# Side-chain swaps in a minibinder against ribosomal protein uL18

The surface this binder covers is the face of a β-sheet, with exposed tyrosines and aliphatic side chains bordered by loops and positively charged helices. It belongs to large ribosomal subunit protein uL18 of Pseudomonas aeruginosa.

Target sequence: MSVKKETRLRRARKARLKMRELETVRLCVYRSSQHIYAQVIAADGGKVLASASTLDKDLREGATGNIDAAKKVGQLVAERAKAAGVTQVAFDRSGFKYHGRVKALADAAREGGLEF

The binder is a helical miniprotein of 94 residues. Its first helix supplies most of the starting interface, with support from the third.

Starting design: PSEEEREAIEREIVMRVGYIMYNVFLILQDIDDPELVRLYINRIYRNAVELRRLKAPRFKLEDLIVEVKKVRDLQASRSEEHFRALEEIISLLQ

Predicted starting complex, target first:
């Protein structure tokens, strides 16, 4: 079997596994040095059900790159997700380590009523 | 526009920025699958067009532009089509 055929077959299996992974509503997080972003994504990956970030008008006052700001984003995204009828999510830390601002966001989202 | 309408526009901008960030991450995860990368690029493109229509202020797009440029650069040796699509997206965002 050629290397190209093996690579294509691996990719086809990976795509199928990715579709199964996307069968669950997801809470996704991204952070930069200045901002943190959270999105609740529909199971098919094609729609945002709720979002919050330190770009939000309500959250831009004060520092945006610290633990307290991450907690506020987690609280806000949980409030917005619940308003959209979503309580059960899978947490997707998007390759970031589960500590610091990412952990603070997740803990606040759980305290706000999201289950994961 | 009313205060409620202005807040809805701002929330839509934040939502679309976050969704583009998510799809950029998906490109990184699935970098070796050009069909999935194409799907993610198409999602990014549609949302970039909407951010332009909404006149999203530049300071809200700075992180996004950085991340889209990173994945564009990865496409330079992988797909000319995807590289060019990502360049068009960057142009829409700037």
């Amino acid at each position: 079997m050629s290397v190209k055929k093996e690579t294509r077959l691996r990719r086809a299996r990976k795509a199928r596994l990715k579709m199964r992974e996307l069968e669950t509503v997801r809470l996704c997080v991204y952070r930069s040095s200045q901002h943190i972003y959270a999105q609740v994504i529909a199971a098919d990956g094609g729609k945002v059900l709720a979002s919050a970030s330190t770009l939000d008008k309500d959250l831009r006052e004060g520092a945006t790159g610290n633990i307290d700001a991450a907690k506020k984003v987690g609280q806000l995204v949980a409030e917005r997700a619940k308003a959209a009828g979503v309580t059960q999510v899978a947490f997707d830390r998007s390759g970031f380590k589960y500590h610091g601002r990412v952990k603070a966001l997740a803990d606040a989202a759980r305290e706000g009523g999201l289950e994961f | 526009p009313s205060e409620e309408e202005r807040e809805a526009i701002e929330r839509e901008i934040v939502m679309r920025v976050g969704y583009i960030m998510y799809n950029v991450f998906l490109i990184l995860q699935d970098i070796d699958d050009p069909e999935l990368v194409r799907l993610y690029i198409n999602r990014i493109y549609r949302n970039a067009v909407e951010l332009r229509r909404l006149k999203a202020p530049r300071f809200k797009l700075e992180d996004l532009i950085v991340e889209v440029k990173k994945v564009r650069d990865l496409q330079a040796s992988r797909s000319e089509e995807h590289f060019r699509a990502l360049e068009e997206i960057i142009s829409l965002l700037q």

Every structure and binding effect described here is computed rather than measured. Each trial makes one or more swaps in the current lead, the best design so far, and is compared with it. Swapped residues always belong to the binder.

## Trial 1: R11→W

Binder R11, in helix 1, lies against target R80 despite their shared positive charge. What does tryptophan do there?

Prediction: The variant is expected to be a far weaker binder and is dropped. W11 only grazes R80, and binder V14, Y19 and D63 lose contacts. The bulky ring probably fits poorly where a flexible chain can settle.

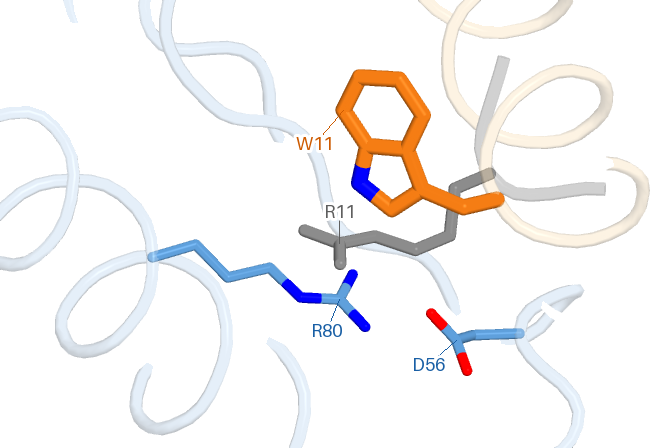
R11→W beside target D56 and R80, with the old side chain gray, the new one orange and target residues blue. Throughout, dashed lines are the polar contacts of just the one model drawn; the text goes by what most predictions agree on, which may be fewer bonds.

## Trial 2: D32→I

Binder D32 sits in a loop with no lasting hold on the target. What if it becomes isoleucine?

Prediction: Predicted binding is about the same, so the current lead stands. I32 also stays clear of the target, which may be why exchanging a charge for a hydrocarbon matters little.

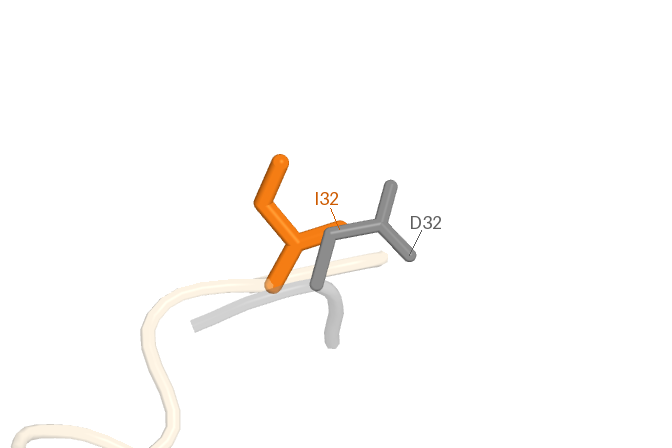
D32→I, with the old binder laid onto the new pose and no target residue near enough to draw.

## Trial 3: R11→Q, M15→A and M21→S

Along helix 1, R11 meets target R80, M15 meets target V48, and M21 rests on target Y30 and Y37. How do glutamine, alanine and serine fare in their places?

Prediction: The combination is computed to be highly unfavorable and is discarded. No reliable bound arrangement emerges, so the new contacts are unknown. Shortening both methionines plausibly removes hydrophobic packing, but no single swap can be blamed.

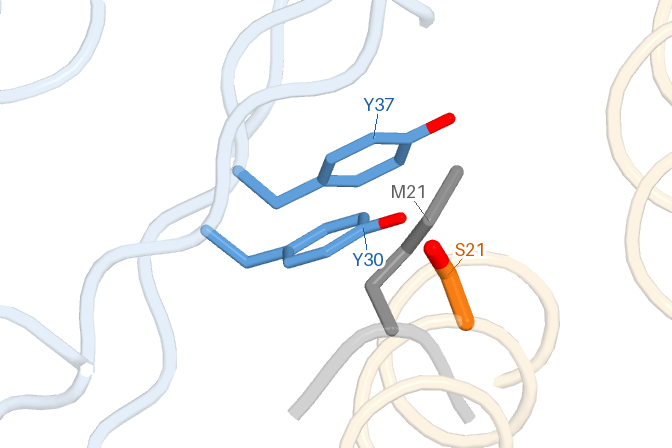
M21→S with target Y30 and Y37.

## Trial 4: M15→L

M15, in helix 1, leans on target V48. Does a branched leucine make a difference?

Prediction: The swap is computed to be roughly neutral and is not kept. L15 touches target V48, A50 and S51, while binder V14 and K60 lose touch with target L55. Either hydrophobic side chain seems to suit this spot.

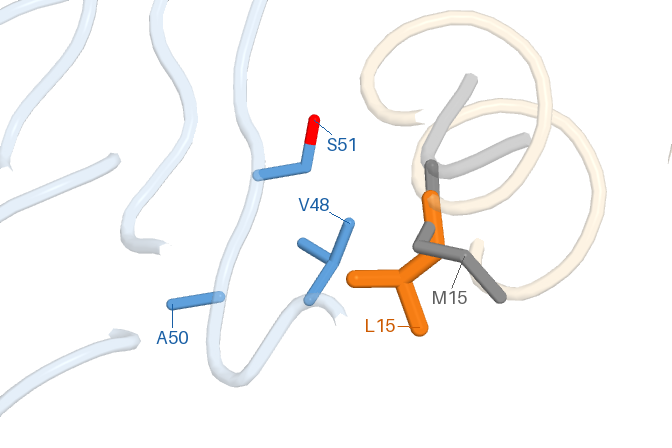
M15→L beside target V48, A50 and S51.

## Trial 5: D30→E

Binder D30, late in helix 1, just brushes target K18. What follows from lengthening it to glutamate?

Prediction: Little change in binding is expected, and aspartate stays. E30 forms a salt bridge with target R13, but the binder shifts and its E10 loses a bridge to target R60. The gains and losses may cancel.

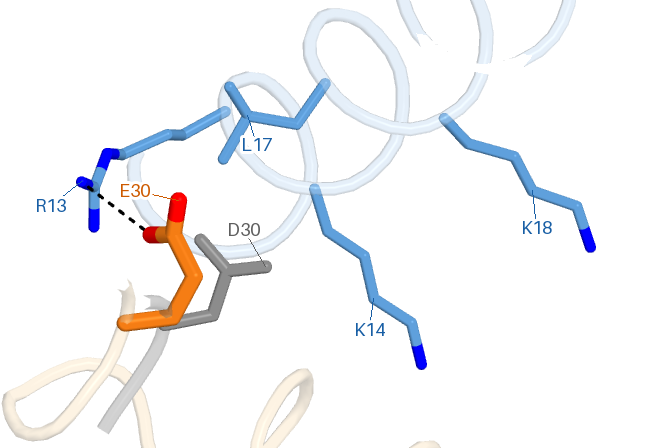
D30→E near target R13, K14 and K18.

## Trial 6: Y22→M

Y22, in helix 1, covers target C28 and I41 on the sheet. How does methionine compare?

Prediction: This design is expected to be a comparable binder, leaving the current lead in place. In a shifted pose, M22 touches target Y30 and I41. A long, flexible chain can apparently stand in for much of the ring's nonpolar surface.

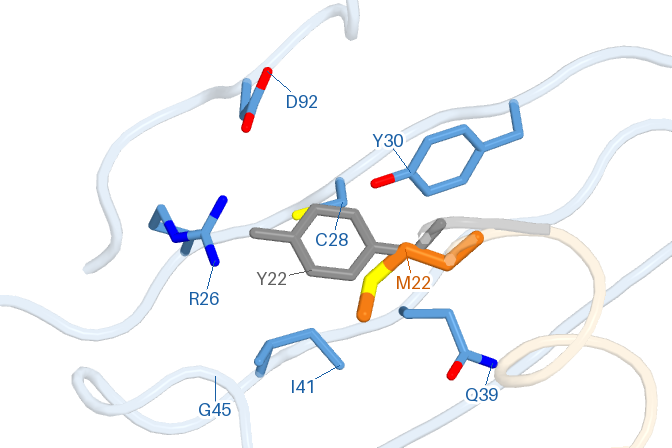
Y22→M among target C28, Y30 and I41.

## Trial 7: G18→L, Y19→V and K60→F

In helix 1, G18 skims target Q39, while Y19 contacts target I41, G46 and V48 and hydrogen-bonds to the G45 backbone. K60, in helix 3, touches target L55 near R60. What if they become leucine, valine and phenylalanine?

Prediction: Together the swaps are expected to hurt, and none is kept. The binder moves, with L18 against target Y37 and Q39, and F60 against target L55 and R60. V19 scarcely reaches Q39. Losing the tyrosine's broad footprint is a likely cause, though it is not tested alone.

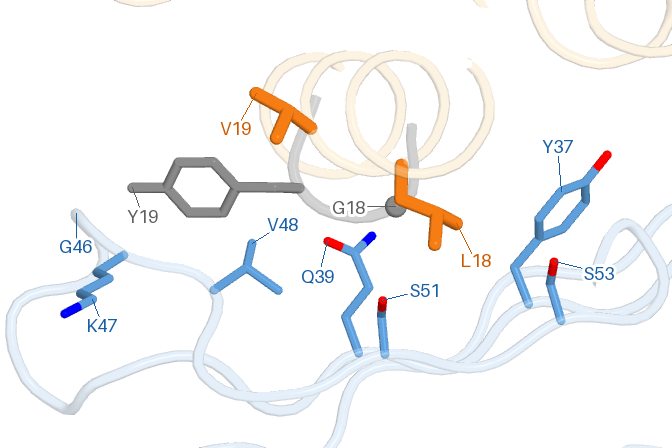
Y19→V and G18→L with target Y37, Q39, G46 and V48.

## Trial 8: M21→I

M21, in helix 1, lies across target Y30 and Y37. What happens with isoleucine?

Prediction: Predicted binding is stronger, and this design becomes the current lead. I21 touches the same tyrosines, so the contacts alone do not explain the gain. A stiffer, branched side chain may give up less freedom on settling against the rings.

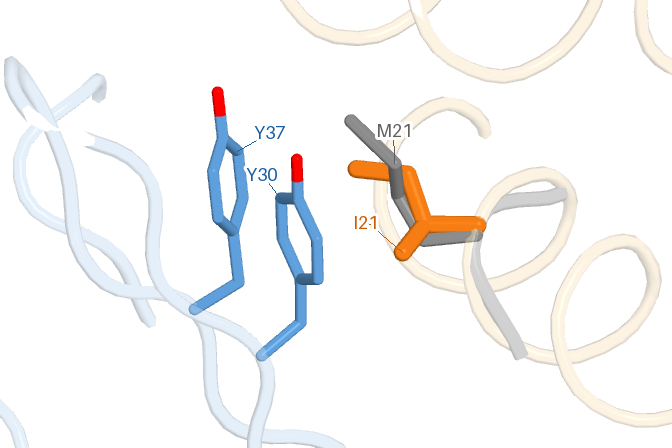
M21→I against target Y30 and Y37.

## Trial 9: R11→E, Y22→L and R43→Q

Binder R11 adjoins target R80. Y22 covers target C28 and I41 and now hydrogen-bonds to target R26, while R43, in helix 2, grazes the target's D44–G46 loop. What do glutamate, leucine and glutamine bring?

Prediction: The result is expected to be a much weaker binder and is set aside. E11 and Q43 make no lasting contact, L22 retains only I41, and the repositioned binder loses packing at V14 and M15. The attraction one might expect between E11 and R80 yields no salt bridge, and the accumulated losses probably account for the drop.

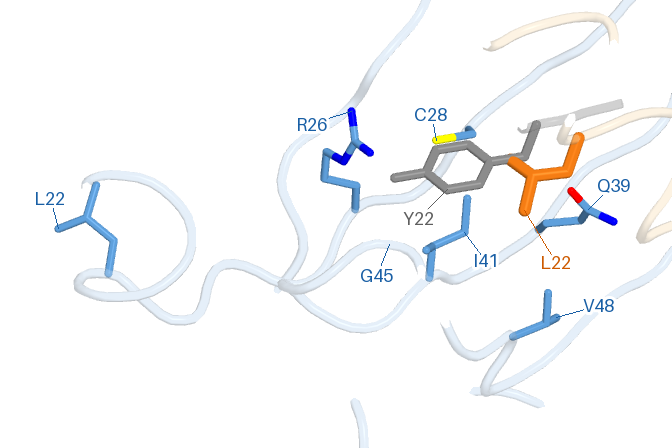
Y22→L near target R26, C28 and I41.

## Trial 10: E4→S, F25→M and L28→K

In helix 1, F25 touches target S94, while E4 and L28 have no regular partner. What is the effect of serine at 4, methionine at 25 and lysine at 28?

Prediction: The set is expected to help slightly, and all three swaps enter the current lead. The pose adjusts, with M25 on target Y30 and K28 against target L9, close to the like-charged K5 of the target. Packing on the tyrosine may contribute, but the credit cannot be divided.

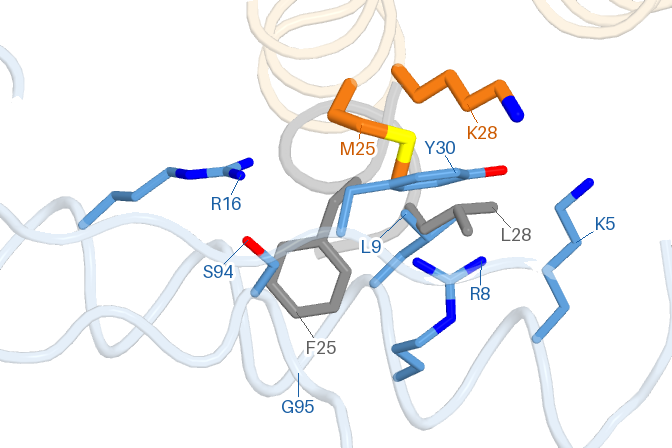
F25→M and L28→K with target K5, L9, Y30 and S94.

## Trial 11: R11→Q and V66→R

Binder R11 still lies along target R80, and V66, in helix 3, has no stable contact. What if they become glutamine and arginine?

Prediction: Predicted binding is essentially unchanged, and neither swap is adopted. Q11 stays against R80, and R66 finds no partner. This suggests that fit matters more than positive charge at position 11.

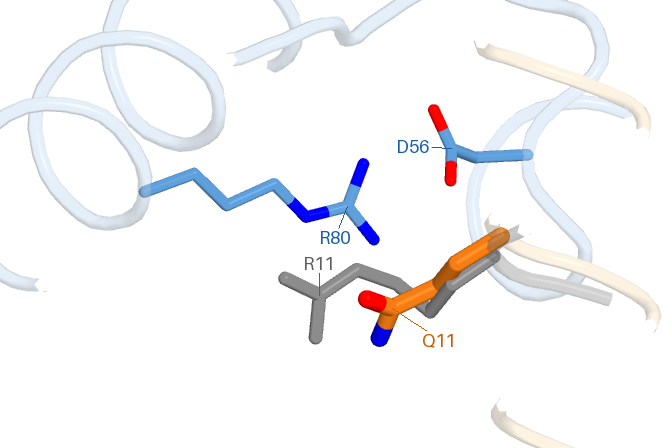
R11→Q beside target D56 and R80.

## Trial 12: M25→H and Q75→L

Binder M25 rests on target Y30, while Q75, in helix 3, does not engage the target. How do histidine and leucine perform?

Prediction: The pair is computed to be unfavorable, so the current lead holds. H25 touches target S94 instead of Y30, binder I90 also leaves Y30, and L75 remains unengaged. Reduced cover of that tyrosine may be responsible, although an indirect effect of L75 is possible.

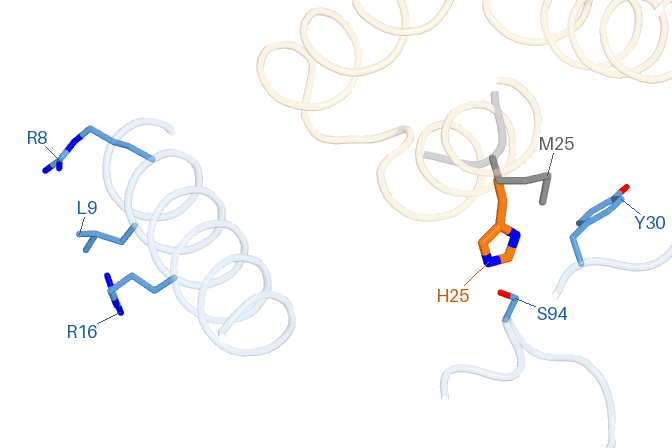
M25→H near target Y30 and S94.

## Trial 13: L54→M and K60→L

In the current lead, neither L54 in helix 2 nor K60 in helix 3 keeps hold of the target. What comes of methionine and leucine there?

Prediction: The design is expected to be a slightly stronger binder, and both swaps carry forward. L60 meets target L55, while M54 makes no firm contact. As the binder shifts, F59 returns to target R60 and D63 hydrogen-bonds to target S32 and Y37. Leucine plausibly suits a nonpolar patch beside an arginine better than lysine does, but its effect is not isolated.

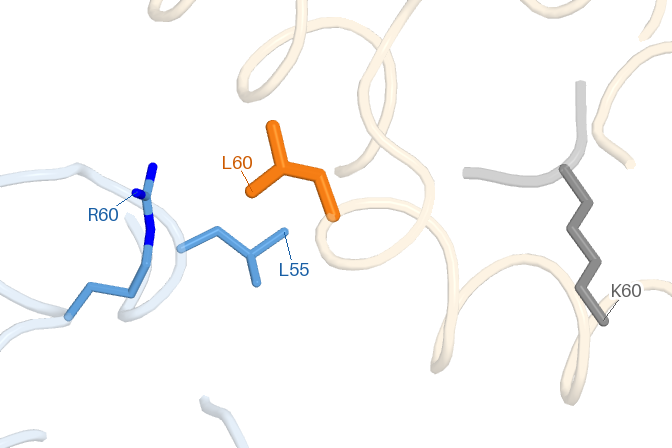
K60→L with target L55 and R60, the old binder laid onto the new pose.

## Trial 14: V14→K, I21→M and M25→N

On helix 1, V14 touches target L55, I21 touches target Y30 and Y37, and M25 shares Y30. What do lysine, methionine and asparagine do in their places?

Prediction: Predicted binding is weaker, and the swaps are dropped. All three positions keep their partners, and binder K14 adds a salt bridge to target D56, but binder L60 leaves L55. That loss and the reversal of the earlier swap at 21 may outweigh the new bridge.

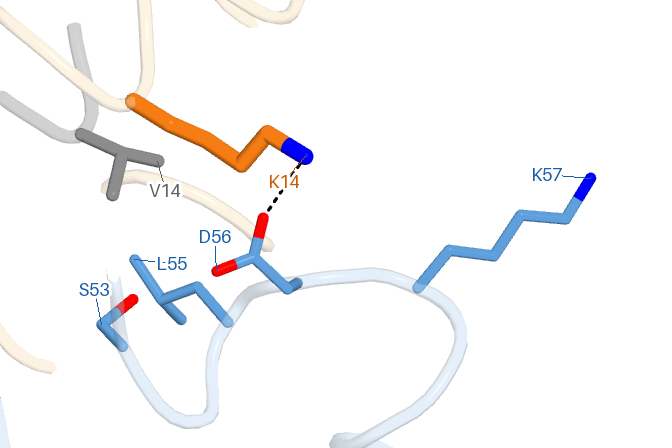
V14→K beside target L55 and D56.

## Trial 15: M25→N

What if M25, which sits against target Y30, becomes asparagine on its own?

Prediction: The swap is expected neither to help nor to hurt appreciably, and methionine remains. N25 keeps the Y30 contact and hydrogen-bonds to target S94, perhaps making up for its smaller nonpolar surface. The previous trial's decline therefore more likely involves positions 14 or 21.

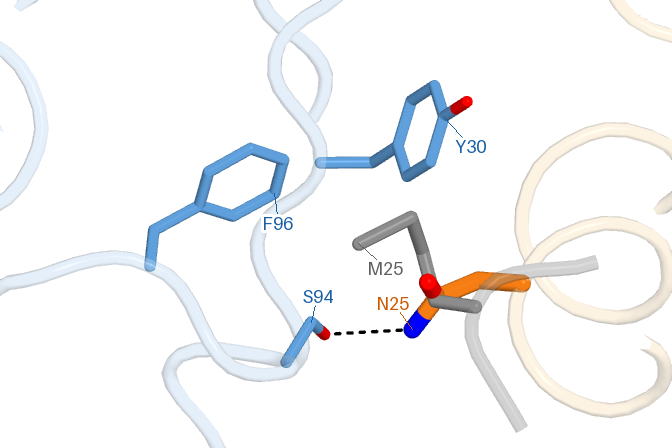
M25→N with target Y30, S94 and F96.

## Trial 16: I44→M

Binder I44, in helix 2, has no consistent contact with the target. Does methionine there change anything?

Prediction: The swap is computed to be slightly favorable and joins the current lead. M44 has no target partner either, so direct contact cannot explain it. Elsewhere, the binder's G18 backbone and K28 gain hydrogen bonds to target Q39 and Y30 respectively, and M25 reaches target S94. Subtle repacking within the binder is one possible cause.

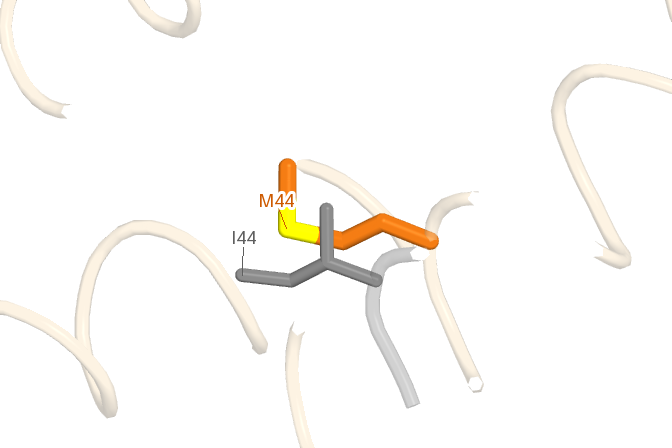
I44→M, with no target residue near enough to draw.

## Trial 17: K28→V

Binder K28, in helix 1, now hydrogen-bonds to target Y30. How does valine compare?

Prediction: Predicted binding is much the same, and lysine is retained. V28 loses touch with the target, while binder D33 gains a salt bridge to target K14. The lysine's hydrogen bond may be worth little, or the new bridge may compensate.

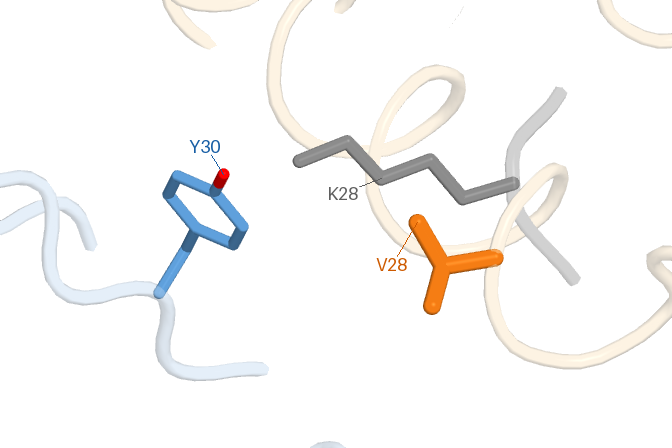
K28→V near target Y30.

## The final design

The best design overall comes from trial 16 and carries E4→S, M21→I, F25→M, L28→K, I44→M, L54→M and K60→L. It is expected to be a far stronger binder than the starting design, and its interface is modelled with confidence.

Final sequence: PSESEREAIEREIVMRVGYIIYNVMLIKQDIDDPELVRLYINRMYRNAVELRRMKAPRFLLEDLIVEVKKVRDLQASRSEEHFRALEEIISLLQ

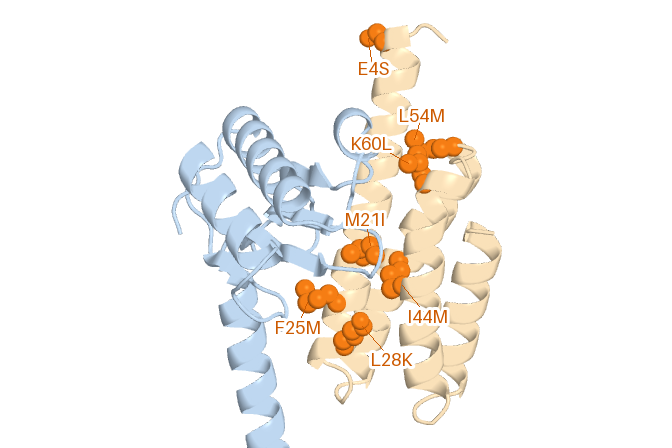
The whole final complex, with the target pale blue, the binder pale orange and side chains that differ from the start as orange spheres.

## What does this target want from a binder?

The predictions favor a nonpolar stripe along helix 1. V14 and V17 meet target L55, methionine or leucine at 15 meets target V48, and Y19 and Y22 cover the area around target I41, with methionine tolerated at 22. The clearest single gain is isoleucine at 21, against target Y30 and Y37. At 25, methionine and asparagine both reach Y30 and fare alike.

On helix 3, the favored design places leucine at 60 against target L55. Polar contacts surround this core: D63 hydrogen-bonds to target S32 and Y37, E67 to target Y30, and R43 to the backbone of target D44 and G45. Binder E10 and D30 form salt bridges with target R60 and K18. Most of these polar contacts are not tested individually.

Position 11 accepts arginine or glutamine alongside target R80, and the predictions argue strongly against tryptophan there. They also disfavor combinations that put much smaller side chains at 15 and 21 or at 19, leucine at 22, lysine at 14 or histidine at 25, though each swap's share is uncertain. Overall, they favor preserving close packing across the sheet over adding a salt bridge at its edge.